Nanobody substitutions against Immunity protein 35

On Immunity protein 35 from Flavobacteriales, this nanobody covers a set of loops presenting a leucine among polar groups, flanked by helices bearing acidic side chains. All structures and binding outcomes here are computed, and none is measured.

Target: MLTEQQVIEIAEKYVKKRSAKSKYDLVILDNEAIKKPYGIIFFYNTKKYNDTRNDDDNTLLGNAPFLLENKTGNIVVFGTSKSEEYYIQEYEAGRFTNILGLNSSLE

Starting nanobody: QVQLVESGGGLVQPGGSLRLSCVASGFTPSGLSFRAAGWFRQAPGKEREGLSLIAGDNLGTTSYSDSVKGRFTISRDNAKNTVYLQMNSLKPEDTAVYYCVARSRYGSRSYDYWGQGTQVTVSS

Modelled complex:
């Protein structure tokens, strides 16, 4: 079972990797994470939006929230076509397949 | 309910052009209020790739992935609730399903609306 700090560190590495593949400075959004017994769901956006919280800076698309599982360290990428509540419900019901199959956020 | 409908896909030869349209419907009486709109694509066996974004204000900042910069142009017509992608100098590697995407809600937990996609095939 990973500690909360270990979960956060893996999530930050994931977002940093996505930032490196884009022209955006991406960060985990402050105060938006959803803690669950099985892990933490993170939201991310540009550093500018995180700093300003101005709706005019909220211009990313497809920046899907993701779950970091505390038992495995696996990243389960949700989607942006539904609310986070929808994806959480599907995950908890066992209906959410690991579409991207992302394993090892330590890369 | 909100719907995004893409059109303009099809078969084209390398070096050709296509213009994709994405018509949005089902928004409230105040019309289309996207915070952002854009285009993604997904080729068979590849991850979904973001291509271009346009902000929802009148001065609309645009952005492009390196793979399409200089060849593709995003635009929007707010009066028609429509977003366009002009694709020039098409290459076989541009073959994919193209998706229109829009973010219509404010806030950190907003989510996007996705069209069903339109096939673009660039055959050599």
């Amino acid at each position: 079972m990973l500690t909360e700090q270990q979960v956060i560190e893996i999530a930050e590495k994931y977002v940093k990797k996505r930032s490196a593949k884009s022209k955006y400075d991406l960060v985990i959004l402050d105060n938006e994470a959803i803690k669950k017994p099985y892990g933490i769901i993170f939201f991310y956006n540009t550093k500018k939006y995180n700093d300003t919280r101005n709706d005019d800076d909220n211009t990313l698309l497809g920046n899907a929230p993701f779950l970091l599982e505390n038992k495995t360290g696996n990243i389960v990428v949700f989607g942006t076509s539904k609310s986070e509540e929808y994806y959480i419900q599907e995950y908890e019901a066992g209906r959410f397949t690991n579409i991207l199959g992302l394993n090892s956020s330590l890369e | 309910q909100v719907q995004l409908v893409e059109s303009g896909g099809g078969l084209v030869q390398p070096g050709g052009s296509l213009r994709l349209s994405c018509v949005a419907s089902g928004f409230t009486p105040s019309g289309l209020s996207f915070r952002a709109a854009g285009w993604f694509r997904q080729a068979p066996g590849k991850e979904r790739e973001g291509l271009s974004l346009i902000a929802g204000d009148n001065l609309g900042t645009t952005s492009y992935s390196d793979s399409v910069k200089g060849r593709f142009t995003i635009s929007r017509d707010n009066a028609k609730n429509t977003v366009y992608l002009q694709m020039n100098s098409l290459k076989p590697e541009d073959t994919a399903v193209y998706y229109c995407v829009a973010r219509s809600r404010y806030g950190s937990r907003s989510y996007d609306y996705w069209g069903q996609g339109t096939q673009v095939t660039v055959s050599s």

Both chains are numbered sequentially. At the start, binder residues Ala36, Phe40, Leu53 and Val101 surround target Leu61, while the binder's CDR3 loop supplies most of the polar contacts. Each design is made from, and compared with, the best so far, called the reference, which changes only when a design outranks it.

Are A36Q, Y106R and R109H together likely to hurt the interaction? Yes, they are predicted to. The model cannot place this design reliably, but in the reference, binder Ala36 touches target Thr59 and Leu61, Tyr106 meets target Asp55, and Arg109 pairs with target Glu32 and Glu84. A shorter, mostly neutral histidine would struggle to keep those salt bridges.

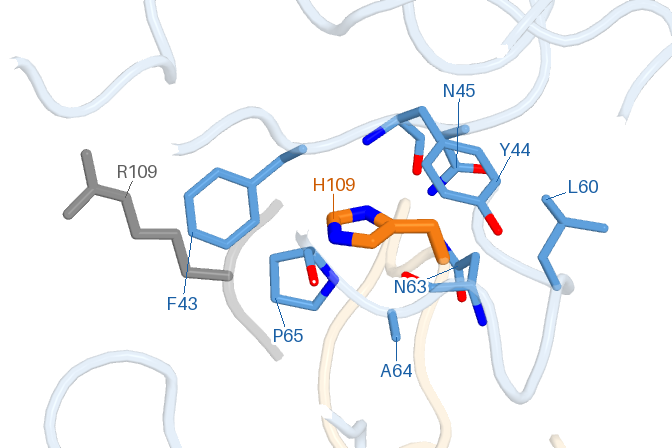
R109H, overlaid on the reference pose near target Phe43, Asn45 and Leu60, with the old side chain gray, the new one orange and target residues blue. Dashes in these pictures mark polar contacts in a single prediction; a bond that most other predictions lack is treated as absent in the text.

Is the Y106H, R109K, D112W design going to bind worse? Yes, worse, according to the model. Binder Asp112 hydrogen-bonds to target Thr80 and the backbone of target Gly62, where a bulky tryptophan may not fit. With three substitutions and an uncertain pose, the cause stays open.

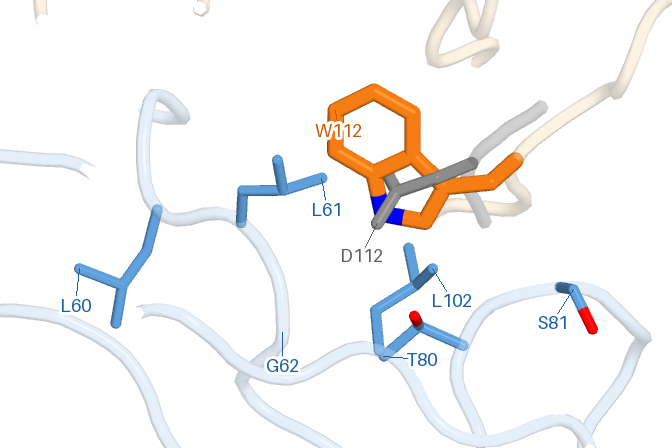
D112W beside target Leu61, Gly62 and Thr80.

Say we put L53F, A102V and Y106R into the binder. Gain, loss, or no real change? No real change is predicted. Binder Leu53 rests against target Leu61 and Ala102 grazes it. Both positions stay hydrophobic, which may explain the tolerance, though the new contacts are uncertain.

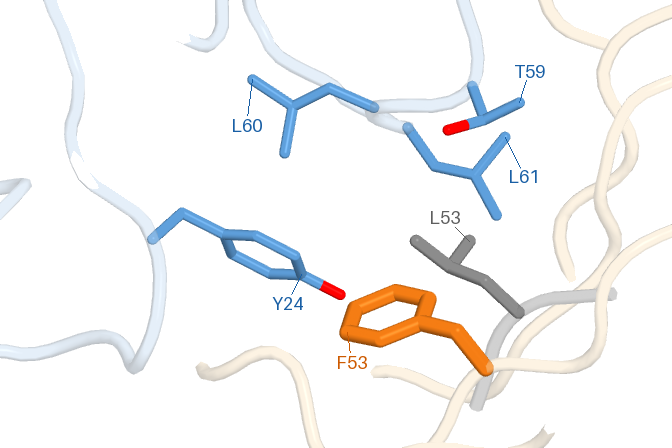
L53F near target Tyr24, Thr59 and Leu61.

Do V101E and Y111S cost us anything? Yes, predicted binding falls, and no dependable pose emerges. Glutamate would put a charge where binder Val101 meets the nonpolar target Leu61, while serine lacks the ring that Tyr111 lays against target Lys82 and Ser83. Either could be responsible.

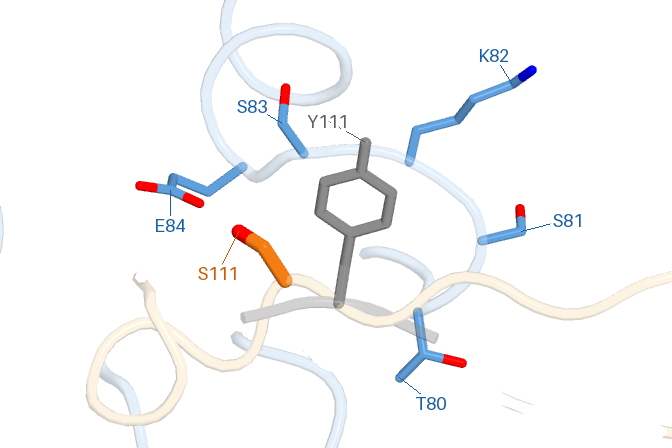
Y111S near target Lys82 and Ser83.

Can D112I be regarded as beneficial? No, it is predicted to be detrimental. The new geometry is unresolved, but this substitution comes alone. Isoleucine's side chain cannot accept hydrogen bonds from target Gly62 and Thr80, and its hydrophobic surface apparently does not compensate.

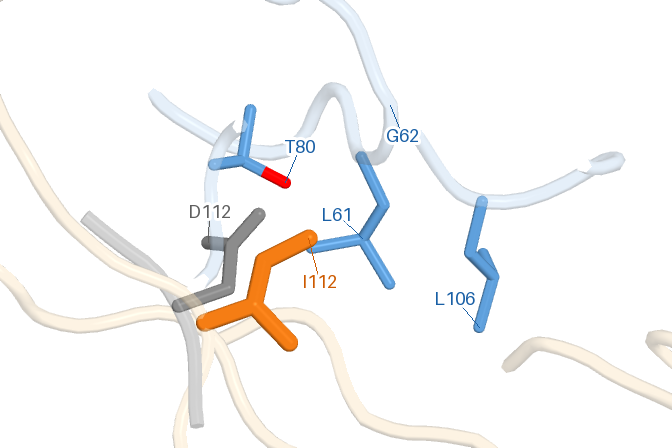
D112I among target Leu61, Gly62 and Thr80.

Are V101Q, R103Q and S110Y likely to hurt? Yes, the model expects weaker binding and leaves the pose unsettled. Binder Arg103 hydrogen-bonds to the target's Asn58, Asn63 and Leu60 backbone, a network that glutamine may be too short to span. Val101 also turns polar beside target Leu61, so the effect of replacing Ser110, which only brushes target Asn58, cannot be separated out.

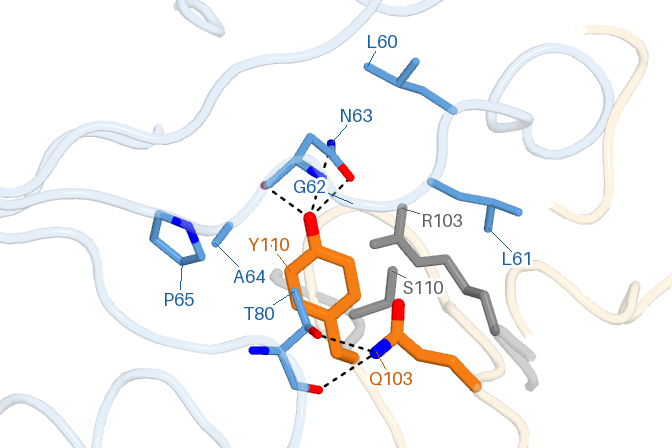
R103Q and S110Y with target Leu60, Leu61 and Asn63.

Will the A36M, D112L design bind worse? Yes, worse in the prediction, with no trustworthy placement. Leucine resembles aspartate in shape but lacks the oxygens that bond to target Gly62 and Thr80. Methionine may also crowd target Thr59 and Leu61.

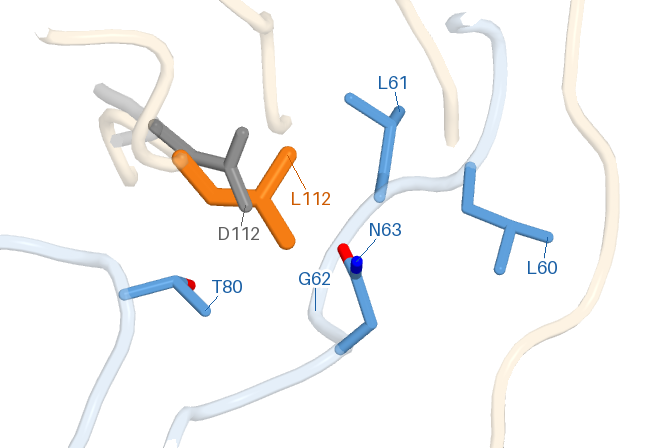
D112L, overlaid on the reference pose near target Gly62 and Thr80.

Suppose the binder carries S110F alone. Gain, loss, or no real change? A large predicted gain, and this design becomes the reference. Where serine hardly reaches target Asn58, phenylalanine lies against both target Asp55 and Asn58. Polar residues offer packing surface too, and the ring probably fills an empty space. Elsewhere, binder Arg105 gains a salt bridge to target Asp55, and Arg109 gains one to target Glu85 and contact with target Ser83. Binder Trp114 loses its hydrogen bond to target Thr80.

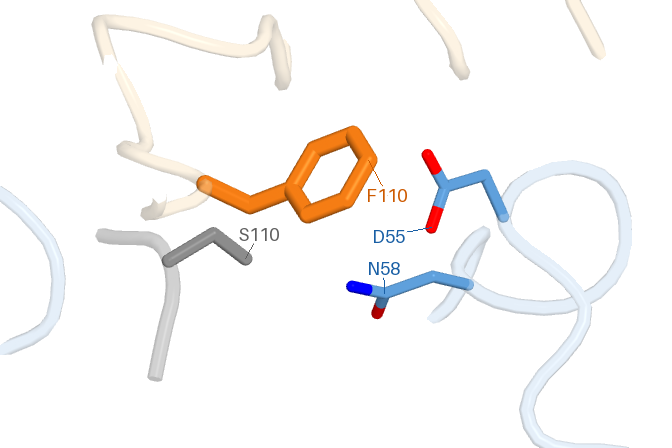
S110F beside target Asp55 and Asn58.

Does D112S cost anything? Yes, predicted binding drops sharply. Serine is polar, but shorter than aspartate and uncharged. Although its position is uncertain, the result suggests that a hydroxyl cannot replace the carboxylate between target Gly62 and Thr80.

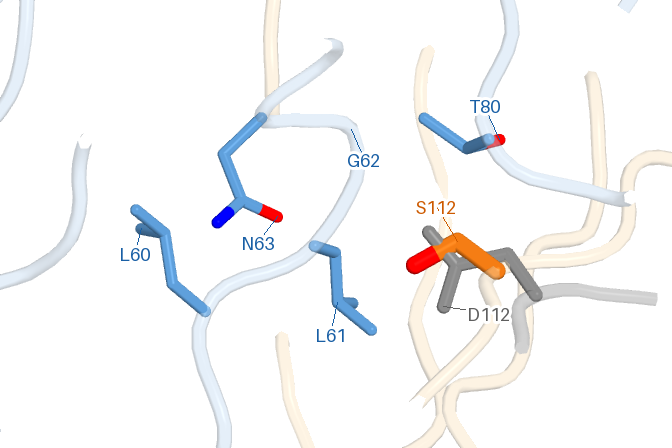
D112S near target Gly62, Asn63 and Thr80.

Can G38I, L53Q and D112T be counted as helpful? No, they are strongly detrimental in the model, which settles on no clear pose. The same carboxylate disappears, and two binder neighbours of target Leu61 change: Gly38, scarcely in contact, gains bulk, and Leu53 becomes polar. Any of these could contribute.

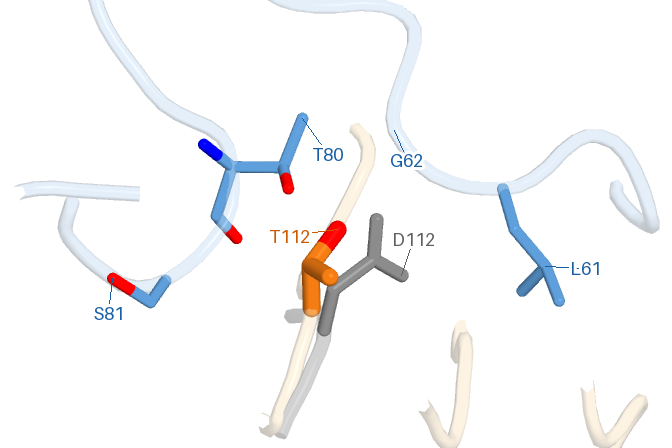
D112T, overlaid on the reference pose near target Gly62, Thr80 and Ser81.

Are R35K and R105K likely to hurt the interaction? No, they are expected to help, and both enter the reference. Binder Lys35 keeps arginine's salt bridge to target Asp56 and its packing against target Asp55, while giving up other packing and a hydrogen bond to that residue's backbone. Lys105 keeps the salt bridge to target Asp55 and now also rests against it. Lysine may fit this acidic patch more easily, though the contacts explain the gain only partly.

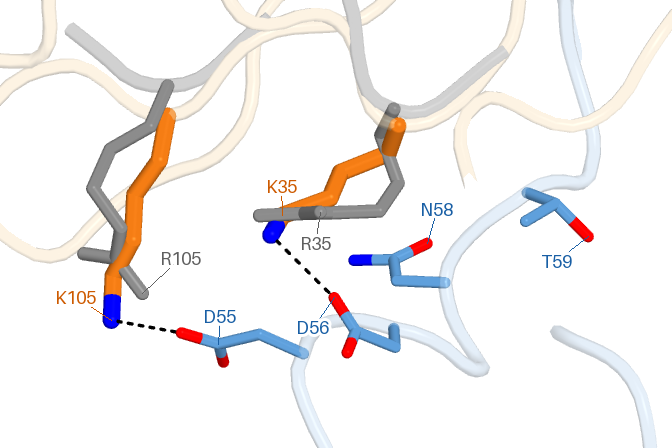
R35K and R105K with target Asp55, Asp56 and Thr59.

Is the A37L, L53V design going to bind worse? Yes, far worse, the model predicts. Local contacts reveal little: binder position 37 still only skims target Leu61, and Val53 still packs there. However, binder Lys35 switches its salt bridge from target Asp56 to Asp55, and Lys105 loses its hold on target Asp55. The size changes may disturb the neighbouring loops.

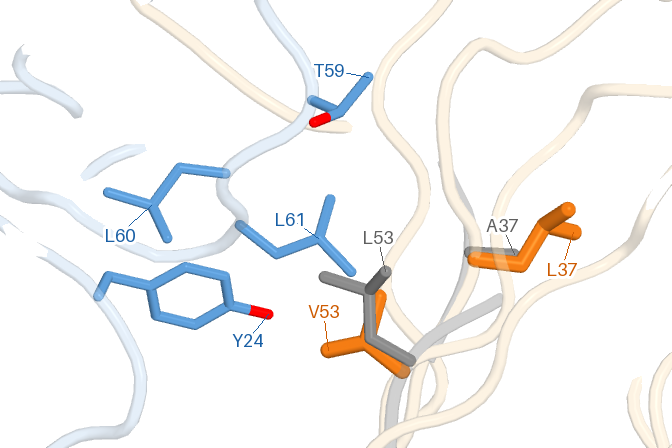
L53V and A37L near target Thr59 and Leu61.

Say we introduce P29F and L59D. Gain, loss, or no real change? No real change in computed binding, so the reference stands. Neither binder position makes lasting contact with the target before or after, which fits the result.

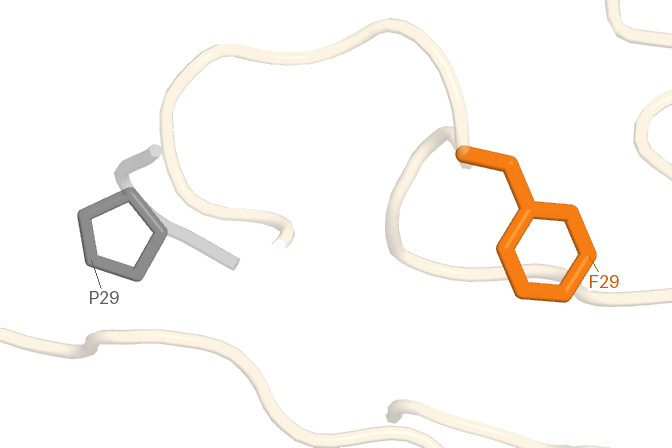
P29F, with the earlier binder overlaid on the new pose and no target residue close enough to draw.

Do G38I, R109K and F110I cost us binding? Yes, a great deal in the prediction, and the pose becomes unreliable. Binder Phe110 loses the ring that covers target Asp55 and Asn58. Lysine may reach target Glu84 less well than Arg109 does, and Ile38 may crowd target Leu61.

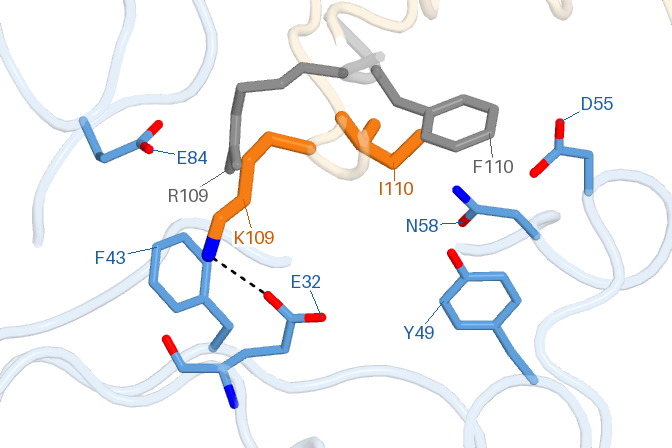
R109K and F110I with target Asp55, Asn58 and Glu84.

Can R103N and D112F be regarded as beneficial? No, they are predicted to be highly detrimental. The new contacts cannot be read with confidence, but both original side chains bond to the target backbone, Arg103 at target Leu60 and Asp112 at target Gly62. Asparagine probably falls short, and a phenyl ring cannot supply such bonds.

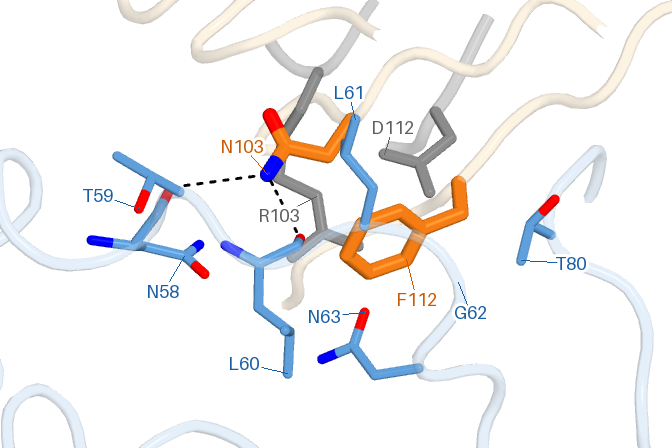
D112F and R103N with target Asn58, Leu60, Gly62 and Thr80.

Are K105R and D112L likely to do harm? Yes, severe harm is predicted, with no firm pose. Arginine at binder position 105 already pairs with target Asp55 in an earlier reference, so suspicion falls mainly on losing the aspartate's bonds to target Gly62 and Thr80.

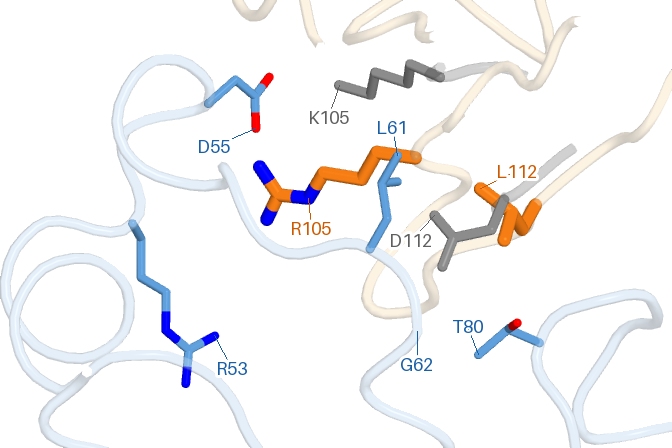
D112L and K105R with target Asp55, Gly62 and Thr80.

Will the L53F, R103K, R109G design bind worse? Yes, much worse in the model, and the binder shifts. Phe53 still meets target Leu61. Lys103 keeps the bond to the target's Leu60 backbone but loses those to target Asn58 and Asn63. Gly109 trades a salt bridge with target Glu84 for a backbone hydrogen bond to target Asn58. Binder Lys35 again moves to target Asp55 as Lys105 lets go. The loss plausibly reflects this disrupted polar network.

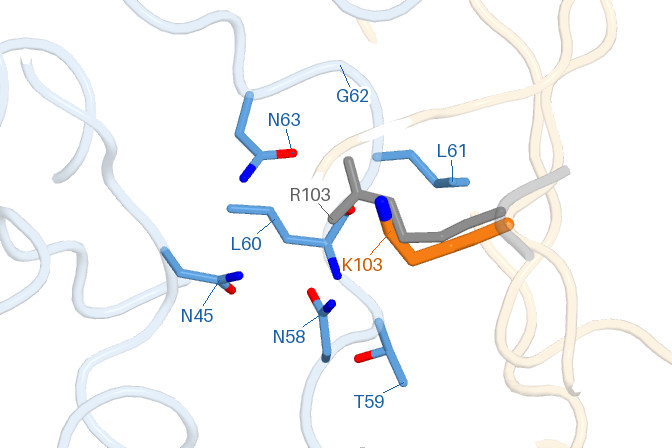
R103K among target Asn58, Leu60 and Asn63.

Suppose we combine P29F, S104L and Y106E. Gain, loss, or no real change? A predicted gain, and all three join the reference. None of these positions touches the target steadily before or after, although binder Asp112 adds a backbone hydrogen bond to target Ser81. An effect on loop shape is possible, but the contacts do not establish a cause.

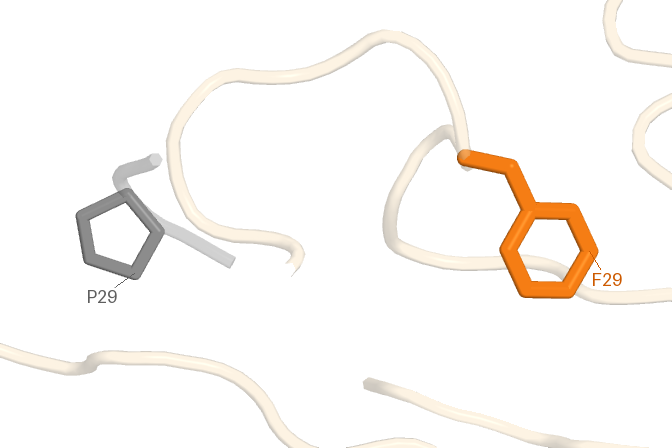
P29F, with the earlier binder superimposed on the new pose and no target residue within drawing range.

Do G38D, A102V and F110L cost anything? Yes, modelled binding weakens. Leu110 touches target Asn58 but lacks phenylalanine's contact with target Asp55. Binder positions 38 and 102 remain at the fringe of target Leu61, while binder Leu53 loses contact with it. Reduced packing and a new charge near that leucine are both plausible causes.

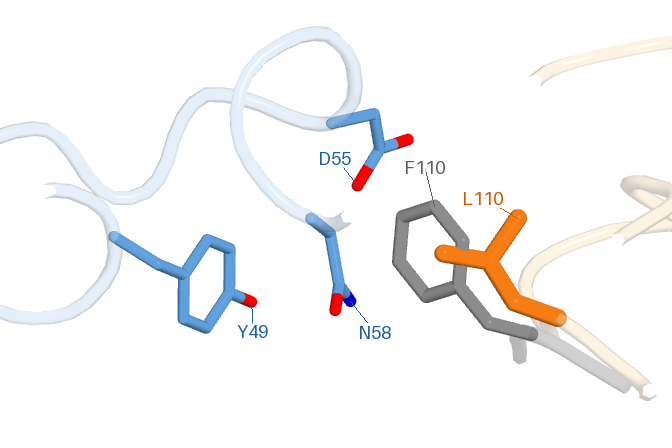
F110L near target Tyr49, Asp55 and Asn58.

The best design overall carries P29F, R35K, S104L, R105K, Y106E and S110F, and is predicted to bind far better than the start, with a confidently modelled interface.

Its sequence: QVQLVESGGGLVQPGGSLRLSCVASGFTFSGLSFKAAGWFRQAPGKEREGLSLIAGDNLGTTSYSDSVKGRFTISRDNAKNTVYLQMNSLKPEDTAVYYCVARLKEGSRFYDYWGQGTQVTVSS

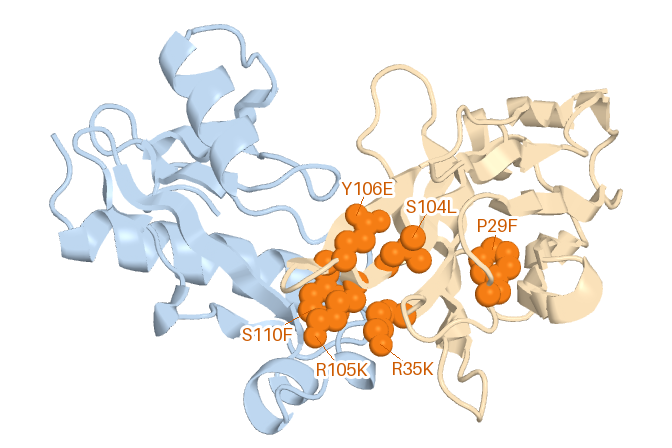
The final complex, with the target pale blue, the binder pale orange and side chains that differ from the start as orange spheres.

The predictions favor a binder that encloses target Leu61 with hydrophobic side chains, here Phe40, Leu53 and Val101, and fastens the surrounding loops with hydrogen bonds. Binder Arg103 serves target Asn58, Leu60 and Asn63, while binder Asp112 serves target Gly62, Thr80 and Ser81. Single substitutions give the clearest support to aspartate at binder position 112 and to phenylalanine at 110, against target Asp55 and Asn58.

They also favor positive charges facing the acidic helices: binder Lys35 at target Asp56, Lys105 at target Asp55, and Arg109 at target Glu84 and Glu85. They argue against replacing binder Asp112, even with a small polar residue. On the weaker evidence of combined substitutions, they also discourage shortening binder Arg103 or Arg109, removing the ring of Phe110, and placing charged or polar side chains in the hydrophobic lining around target Leu61.